# Fitting a nanobody to the helices of a RelE/ParE family toxin

The site is a helical surface where leucines and isoleucines lie among a lysine and several glutamates. The chemical problem is to cover the nonpolar side chains while leaving the charged ones access to water or a partner. The target is a type II toxin-antitoxin system RelE/ParE family toxin from the Rhizobium/Agrobacterium group.

Target sequence: MPYEVVRHPLVKSDLLNITIFIGEYAGYDLAEAKIEQIEKTLHSLTDFPHIGNRRDEIYKDLRIAISAEKAVICFTVNDETMSIFIVCISYAGADWQARVKERG

Starting nanobody: EVQLVESGGGLVQAGGSLRLFCAASGFTFSDYSMAWLRQAPGKRREWVALIYEDGDTFYADSVKDRFTISRDNAKNTVSLQMNSLKPEDTAIYFCARFNDYKLDLWGQGTQVTVSS

Computed backbone of the complex, before any changes:
């Protein structure tokens, strides 16, 4: 039974920042490809909600998954409601721990 | 032809205000999220404000509570009200269209210069 994925409202701005970072550095065709890989990972969570590494010491029930080689997807899983909450997405070493603590 | 055209930039004293406008043409404006970005000399372009198709808004921390993005779907415009301007707000400001998860259309930009 698939889980429902819900995104923090600021995830769109995270993807915008990633798009601009990659696009200005290496071209917007590459940026589009990397964003598409991230989106595929996000969609895969509906079937595989428990992938990634647990980091409960940072935030209760936190998991992180790597996508597009350098993207860190930070999410929580609620098995009672069968839902996933995407807290933030960072790229290339951006401080995702601080974002999780602010948004979480 | 599909385009975005920014206007409203200029020279302003610190603490002052400006309102930027972006006119969109050639596409169904109400279907798209829109953003303002800016680029200071010698720096990377950064996002400033985002407005979704449904009117929800988001801001970069550096402009939060000072800038307000809004859209008028009847006039195909997005605007950026900038209050309490600081010298670090000096930049070229760009209007951009967000198609799904990518930015695929930009304007030419409008210069904002904030003097101390």
């Amino acid at each position: 039974m698939p889980y429902e994925v819900v995104r923090h409202p600021l995830v769109k701005s995270d993807l915008l920042n990633i798009t601009i970072f990659i696009g200005e550095y290496a071209g917007y065709d590459l940026a589009e490809a990397k964003i598409e890989q991230i989106e595929k990972t996000l969609h895969s969570l509906t079937d595989f909600p428990h992938i990634g590494n647990r980091r409960d010491e940072i935030y209760k029930d936190l998991r992180i998954a790597i996508s597009a080689e350098k993207a860190v997807i930070c999410f929580t899983v609620n098995d009672e409601t069968m839902s996933i909450f995407i807290v933030c997405i960072s790229y290339a070493g951006a401080d995702w721990q601080a974002r999780v603590k602010e948004r979480g | 032809e599909v385009q975005l055209v920014e206007s409203g930039g200029g020279l302003v004293q610190a603490g002052g205000s400006l309102r930027l406008f972006c006119a969109a043409s050639g596409f169904t404006f109400s279907d798209y999220s829109m953003a303002w970005l800016r680029q200071a000399p010698g720096k990377r372009r950064e996002w400033v404000a985002l407005i979704y198709e449904d009117g929800d808004t988001f801001y970069a921390d550096s402009v939060k509570d000072r800038f307000t993005i809004s859209r008028d779907n009847a006039k195909n415009t997005v605007s950026l009200q900038m209050n309490s301007l600081k010298p670090e707000d000096t930049a070229i400001y760009f209007c951009a269209r967000f198609n799904d998860y990518k930015l695929d259309l930009w304007g030419q930009g409008t210069q904002v210069t904030v003097s101390s």

Nothing here is measured: every structure and effect is a prediction. Numbering runs sequentially along each chain rather than by an antibody scheme. All changes are in the nanobody, and each mutant is compared with the baseline, the best design up to that point.

## Asn99 to Gly, Lys102 to Pro

With these two CDR3 changes, the mutant is expected to be a stronger binder. Lys102 forms a salt bridge with target Glu32, whereas proline gives that up and nestles against the target's Leu15, Leu16, Thr19 and Ile35. The binder's Phe98 also reaches target Leu15, while its Tyr101 trades target Glu39 for Glu32.

Covering this largely nonpolar patch plausibly outweighs the ion pair. Position 99 has no lasting contact either way, though glycine may help the loop bend. Both changes enter the baseline.

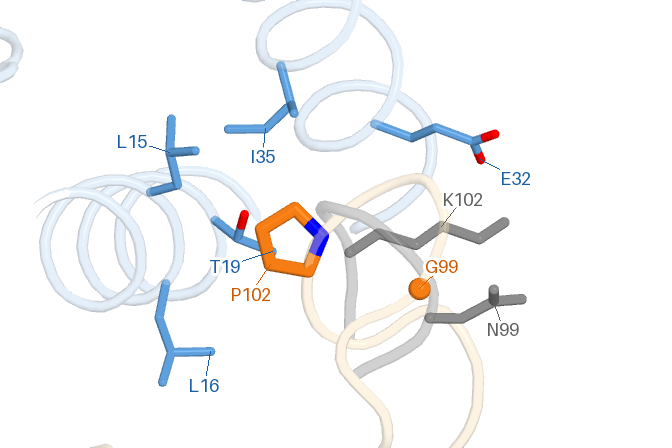
Lys102 to Pro and Asn99 to Gly near target Leu15, Leu16, Thr19, Glu32 and Ile35, with old side chains gray, new ones orange and target residues blue. Only one of the repeated predictions is pictured each time, with dashes for its possible hydrogen bonds; a bond that most other predictions lack is treated as absent in the text.

## Asp100 to Arg

Reversing this CDR3 charge gives an expected stronger binder. The aspartate has no regular partner on the target, while arginine forms a salt bridge with target Glu36. A long, positive side chain probably suits this acidic edge of the site. Arg100 is kept.

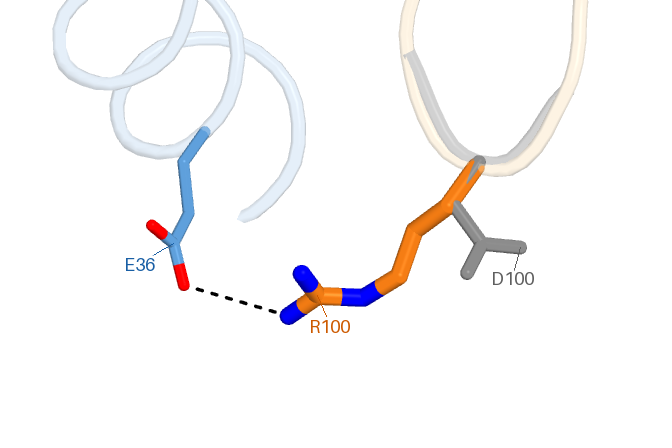
Asp100 to Arg beside target Glu36.

## Pro102 to Leu, Leu103 to Tyr

This CDR3 mutant is expected to be a much weaker binder. In the baseline, Pro102 covers its patch and Leu103 lies next to it against target Leu16, Thr19 and Ile20. The mutant cannot be placed reliably, so its contacts are unknown. The larger side chains may crowd a close fit, and neither is kept.

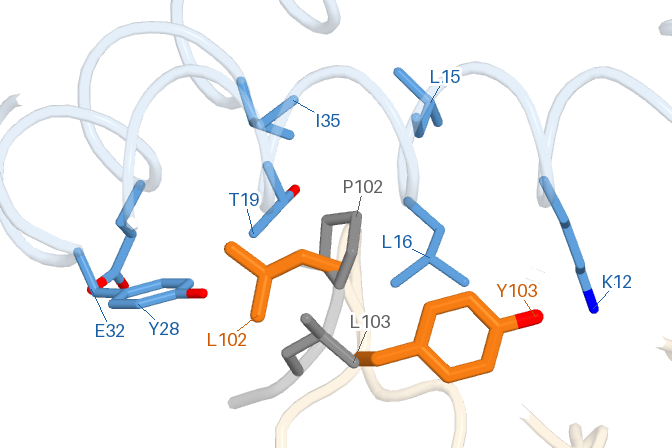
Pro102 to Leu and Leu103 to Tyr, with target Lys12, Leu15, Leu16, Thr19, Tyr28, Glu32 and Ile35.

## Tyr52 to Asp, Phe98 to Asp

A far weaker binder is expected from this pair. Tyr52 in CDR2 hydrogen-bonds to the backbone of target Pro9 and leans on Lys12, while Phe98 in CDR3 meets the target's Lys12, Leu15 and Leu16. Each aspartate only grazes the lysine. Opposite charge apparently cannot replace rings that cover nonpolar surface, including the lysine's hydrocarbon stem. The baseline stands.

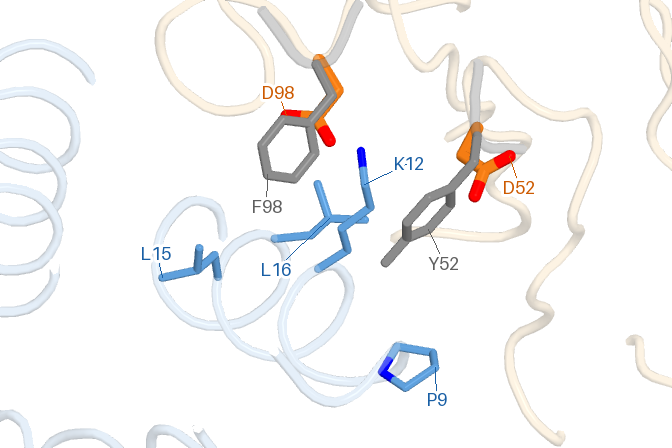
Tyr52 to Asp and Phe98 to Asp around target Pro9, Lys12, Leu15 and Leu16.

## Phe58 to Tyr, Tyr101 to Lys, Pro102 to Glu, Leu103 to Ser

Together these changes are expected to make a much weaker binder, and they are dropped. In the baseline, Phe58 in CDR2 rests on target Pro9 and Leu10, and Tyr101 on Glu32. No dependable binding geometry emerges for the mutant. Putting glutamate and serine over the nonpolar patch is a likely cost, but no single change is isolated.

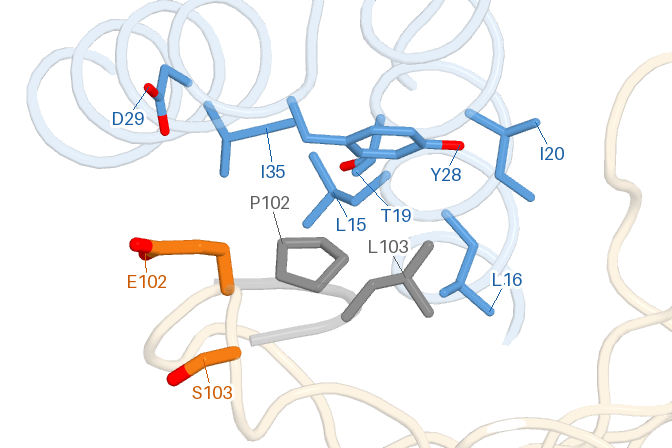
Pro102 to Glu and Leu103 to Ser, laid onto the earlier design's pose, with target Leu15, Leu16, Thr19, Ile20, Tyr28, Asp29 and Ile35.

## Leu103 to Arg

This change alone yields an expected much weaker binder. Leucine's fit against target Leu16, Thr19 and Ile20 gives way to a complex with no trustworthy arrangement. Arginine brings length and charge to a largely nonpolar spot, which probably suits a compact hydrocarbon. Leu103 stays.

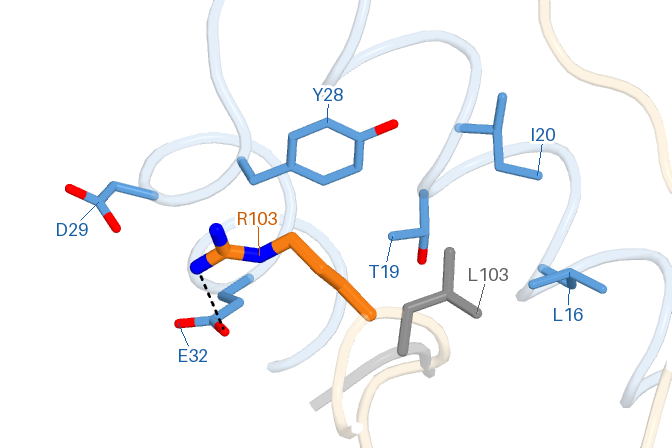
Leu103 to Arg among target Leu16, Thr19, Ile20, Tyr28, Asp29 and Glu32.

## Tyr52 to Phe, Arg100 to Asn

The mutant is expected to be a weaker binder. Phe52 still touches target Pro9 and Lys12 but lacks the hydroxyl for the backbone hydrogen bond. Asn100 loses the salt bridge to target Glu36. Either polar loss could be responsible, and the baseline keeps both original residues.

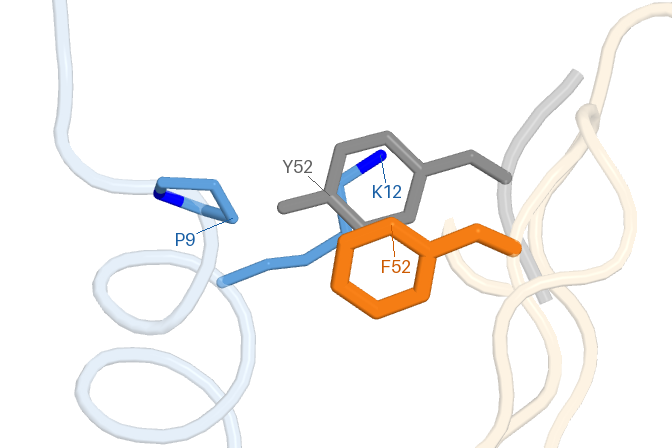
Tyr52 to Phe next to target Pro9 and Lys12.

## Phe98 to Tyr, Tyr101 to Phe

Exchanging these CDR3 aromatics gives an expected stronger binder. Tyr98 stays against target Lys12 and adds a hydrogen bond to its backbone, though it leaves Leu15 and Leu16. Phe101 touches target Ile35 as well as Glu32. The hydroxyl may be better placed at 98, or the plain ring at 101; this pair cannot separate the two. Both are carried forward.

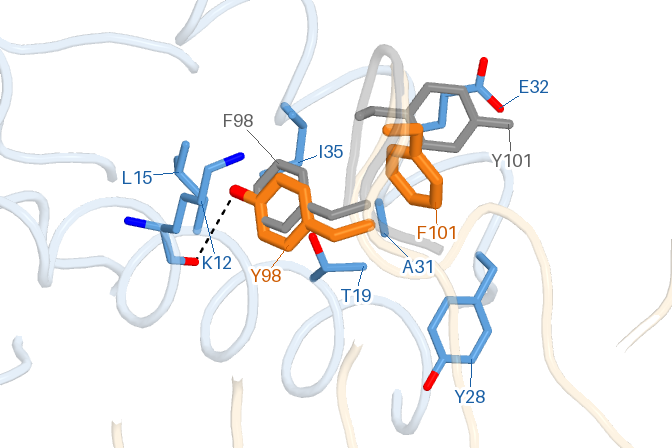
Phe98 to Tyr and Tyr101 to Phe, with target Lys12, Leu15, Thr19, Tyr28, Ala31, Glu32 and Ile35.

## Ala35 to Arg, Leu50 to Val, Phe101 to Lys, Leu103 to Val

The expectation for this mutant is a far weaker binder. In the baseline, Ala35 in CDR1 just brushes target Leu16, and Leu50 in CDR2 meets Lys12 and Ser13. The mutant's placement is too uncertain to read. It plausibly suffers from charges near target Leu16 and Ile35, or from shortening both leucines. None of the changes is retained.

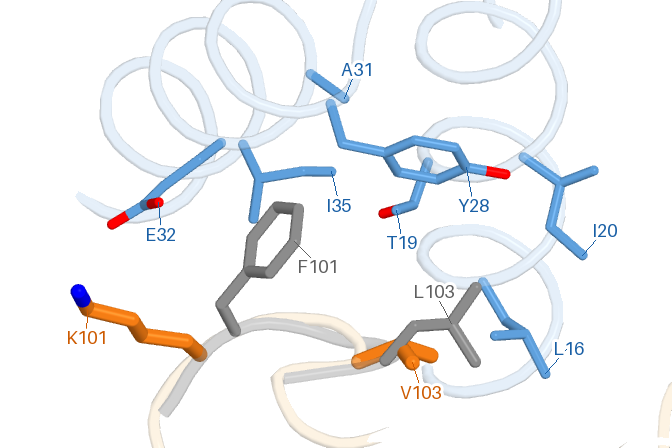
Phe101 to Lys and Leu103 to Val, laid onto the earlier design's pose, with target Leu16, Thr19, Ile20, Tyr28, Ala31, Glu32 and Ile35.

## Tyr52 to Phe, Tyr98 to Phe, Arg100 to Asn, Pro102 to Arg

This set is expected to produce a much weaker binder and is discarded. No reliable complex is available to inspect. The changes remove the hydroxyls that bond to the target backbone and put a long, charged residue on proline's nonpolar patch, either of which could matter. Arg100 no longer holds a steady target contact in this baseline, so its part is unclear.

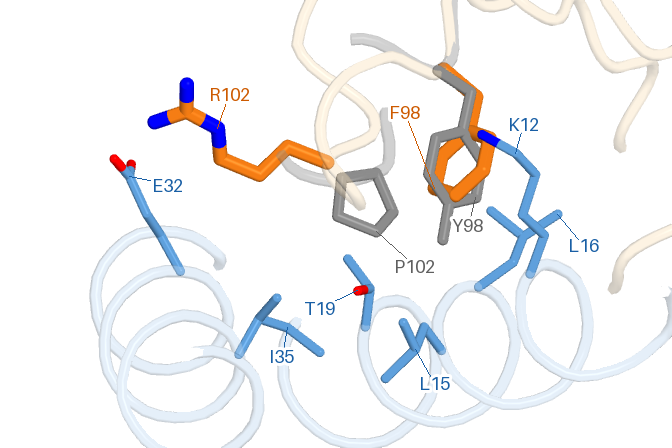
Pro102 to Arg and Tyr98 to Phe, laid onto the earlier design's pose, with target Lys12, Leu15, Leu16, Thr19, Glu32 and Ile35.

## Ser33 to Leu, Tyr98 to Thr

A much weaker binder is expected here. Leu33 in CDR1 presses on target Lys12, which serine only skims, but Thr98 loses the tyrosine's hydrogen bond and packing. The binder's Tyr52 also leaves that lysine. In the framework, Arg45 loses its backbone hydrogen bond to target Glu24, and Arg44 shifts from target Tyr25 to Phe21. Removing the ring may unsettle the wider interface. The baseline is unchanged.

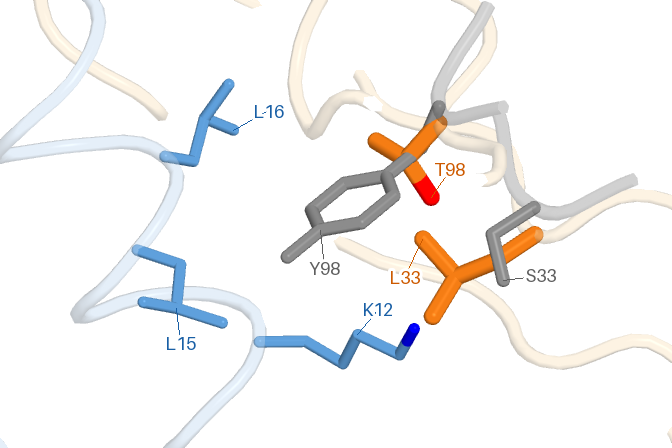
Tyr98 to Thr and Ser33 to Leu near target Lys12, Leu15 and Leu16.

## Ser33 to Lys, Leu50 to Ile, Phe58 to Leu, Arg100 to Asn

Combined, these make an expected far weaker binder. Lys33 puts a positive charge close to target Lys12, and repulsion is a likely contributor. Ile50 meets target Leu16 instead of Lys12 and Ser13, while Leu58 keeps target Leu10 but loses Pro9. Position 100 has no lasting contact before or after. The mutant is set aside.

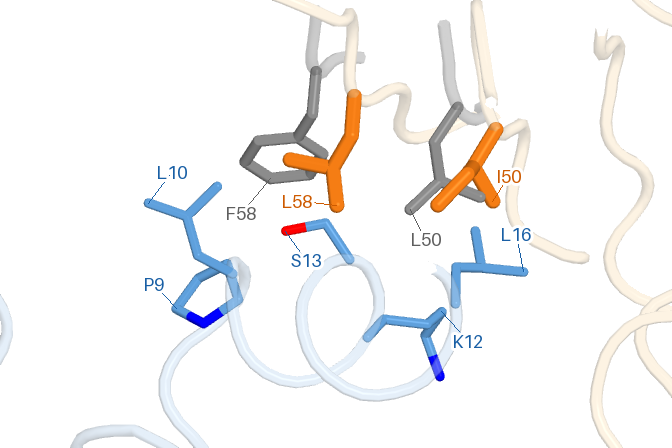
Leu50 to Ile and Phe58 to Leu, with target Pro9, Leu10, Lys12, Ser13 and Leu16.

## Ala35 to Pro, Asp56 to Ser, Phe58 to Leu, Phe101 to Met

This mutant is expected to be a stronger binder. Pro35 settles against target Leu16, which alanine hardly reaches. Flexible Met101 keeps target Glu32 and Ile35 and extends to Glu36. Position 56 in CDR2 remains without a steady contact, Leu58 holds only target Leu10, and the binder's Leu50 leaves target Lys12 and Ser13.

The added packing may outweigh those losses, though credit cannot be divided. All four changes join the baseline, so Leu58 is tolerable at least in this company.

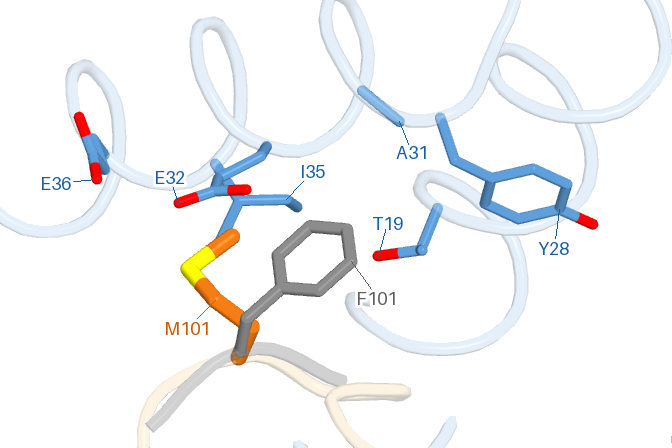
Phe101 to Met among target Thr19, Tyr28, Ala31, Glu32, Ile35 and Glu36.

## Glu53 to Asp, Leu103 to His

The pair is expected to give a much weaker binder. Glu53 in CDR2 forms a salt bridge with target Lys12 that the shorter aspartate fails to make. The binder's Ser33, hydrogen-bonded to that lysine in this baseline, also lets go. His103 touches target Thr19 and Tyr28 but abandons Leu16 and Ile20. Polar reach and nonpolar cover both seem to suffer, and neither change is kept.

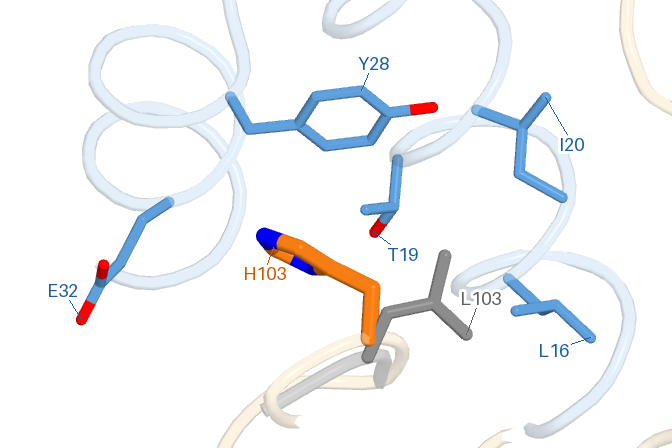
Leu103 to His, with target Leu16, Thr19, Ile20, Tyr28 and Glu32.

## Tyr98 to Phe

This mutant is expected to be about as strong a binder as the baseline. Phenylalanine loses the hydrogen bond to the backbone of target Lys12, but still lies along that residue and picks up Leu15. The trade appears even, suggesting that the ring matters more than its hydroxyl. Tyr98 remains.

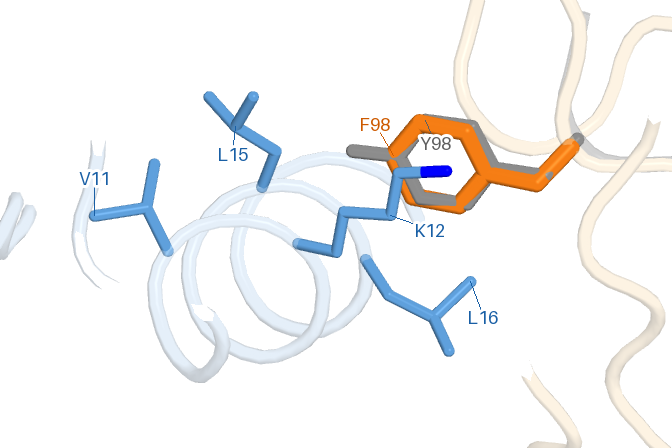
Tyr98 to Phe near target Val11, Lys12, Leu15 and Leu16.

## Tyr52 to Arg

With arginine here, a weaker binder is expected. It preserves the hydrogen bond to the backbone of target Pro9 and lies against that residue, but no longer covers Lys12. The binder's Ser33 and Glu53 both lose their bonds to the lysine, although its Leu50 regains contact. The new positive charge probably disturbs this cluster, so the backbone bond alone seems insufficient. Tyr52 is retained.

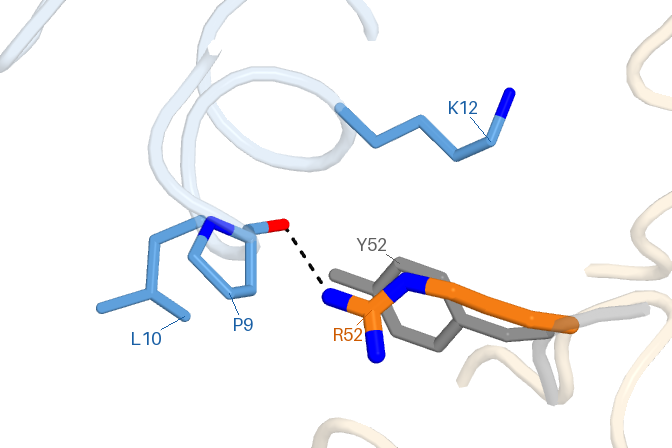
Tyr52 to Arg beside target Pro9, Leu10 and Lys12.

## Tyr98 to Trp, Pro102 to His

These changes are expected to make a far weaker binder. Trp98 touches target Leu16 instead of Lys12. His102 hydrogen-bonds to target Glu32 but leaves the patch that proline covers. The binder's Ser33, Pro35 and Arg44 lose contacts with target Lys12, Leu16 and Tyr25 respectively, while its Leu58 and Leu103 gain target Ser13 and Tyr28. The bulkier rings seem to shift the fit, and the baseline holds.

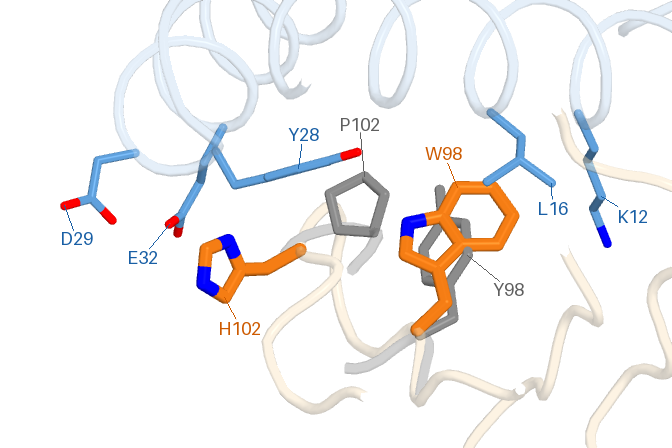
Pro102 to His and Tyr98 to Trp, with the old binder laid onto the new pose, near target Lys12, Leu16, Tyr28, Asp29 and Glu32.

## The resulting design and what the target wants

The best design carries Pro35, Ser56, Leu58, Tyr98, Gly99, Arg100, Met101 and Pro102. It is expected to be a much stronger binder than the starting nanobody, and its interface is predicted with confidence.

Final sequence: EVQLVESGGGLVQAGGSLRLFCAASGFTFSDYSMPWLRQAPGKRREWVALIYEDGSTLYADSVKDRFTISRDNAKNTVSLQMNSLKPEDTAIYFCARYGRMPLDLWGQGTQVTVSS

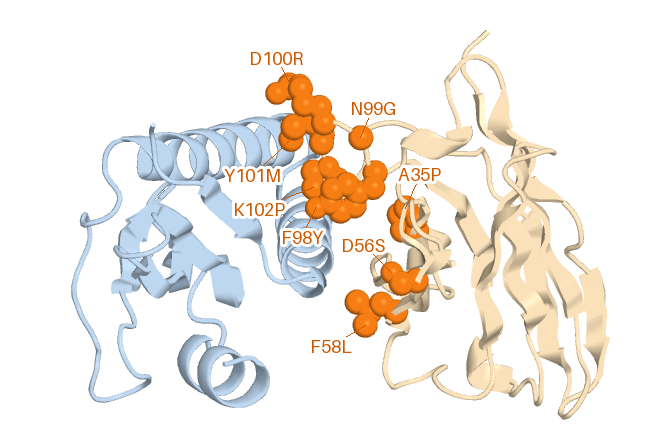
The whole final complex, with the target pale blue, the binder pale orange and side chains that differ from the start as orange spheres.

The predictions favor compact, nonpolar cover for the target's Leu15, Leu16, Thr19, Ile20 and Ile35. The binder's Pro102 and Leu103 supply much of it, supported by Pro35 and Met101. Every mutant that replaces Pro102 or Leu103 is expected to be a much weaker binder, although only Leu103 to Arg is tested alone.

Around target Lys12, they favor Tyr52, a tyrosine or phenylalanine at 98, Ser33 as a hydrogen-bond partner, and the reach of Glu53. Arginine is preferred to aspartate at 100, though its salt bridge does not persist in the final model. The framework contacts are untested by mutation: Leu37 meets target Ile20, Trp47 meets Leu16, Asn17 and Ile20, Trp106 meets Tyr28, and Arg44 and Arg45 engage Glu24.

The predictions argue against charged or bulky residues at binder positions 102 and 103, small polar replacements for the rings at 52 and 98, and extra positive charge beside target Lys12.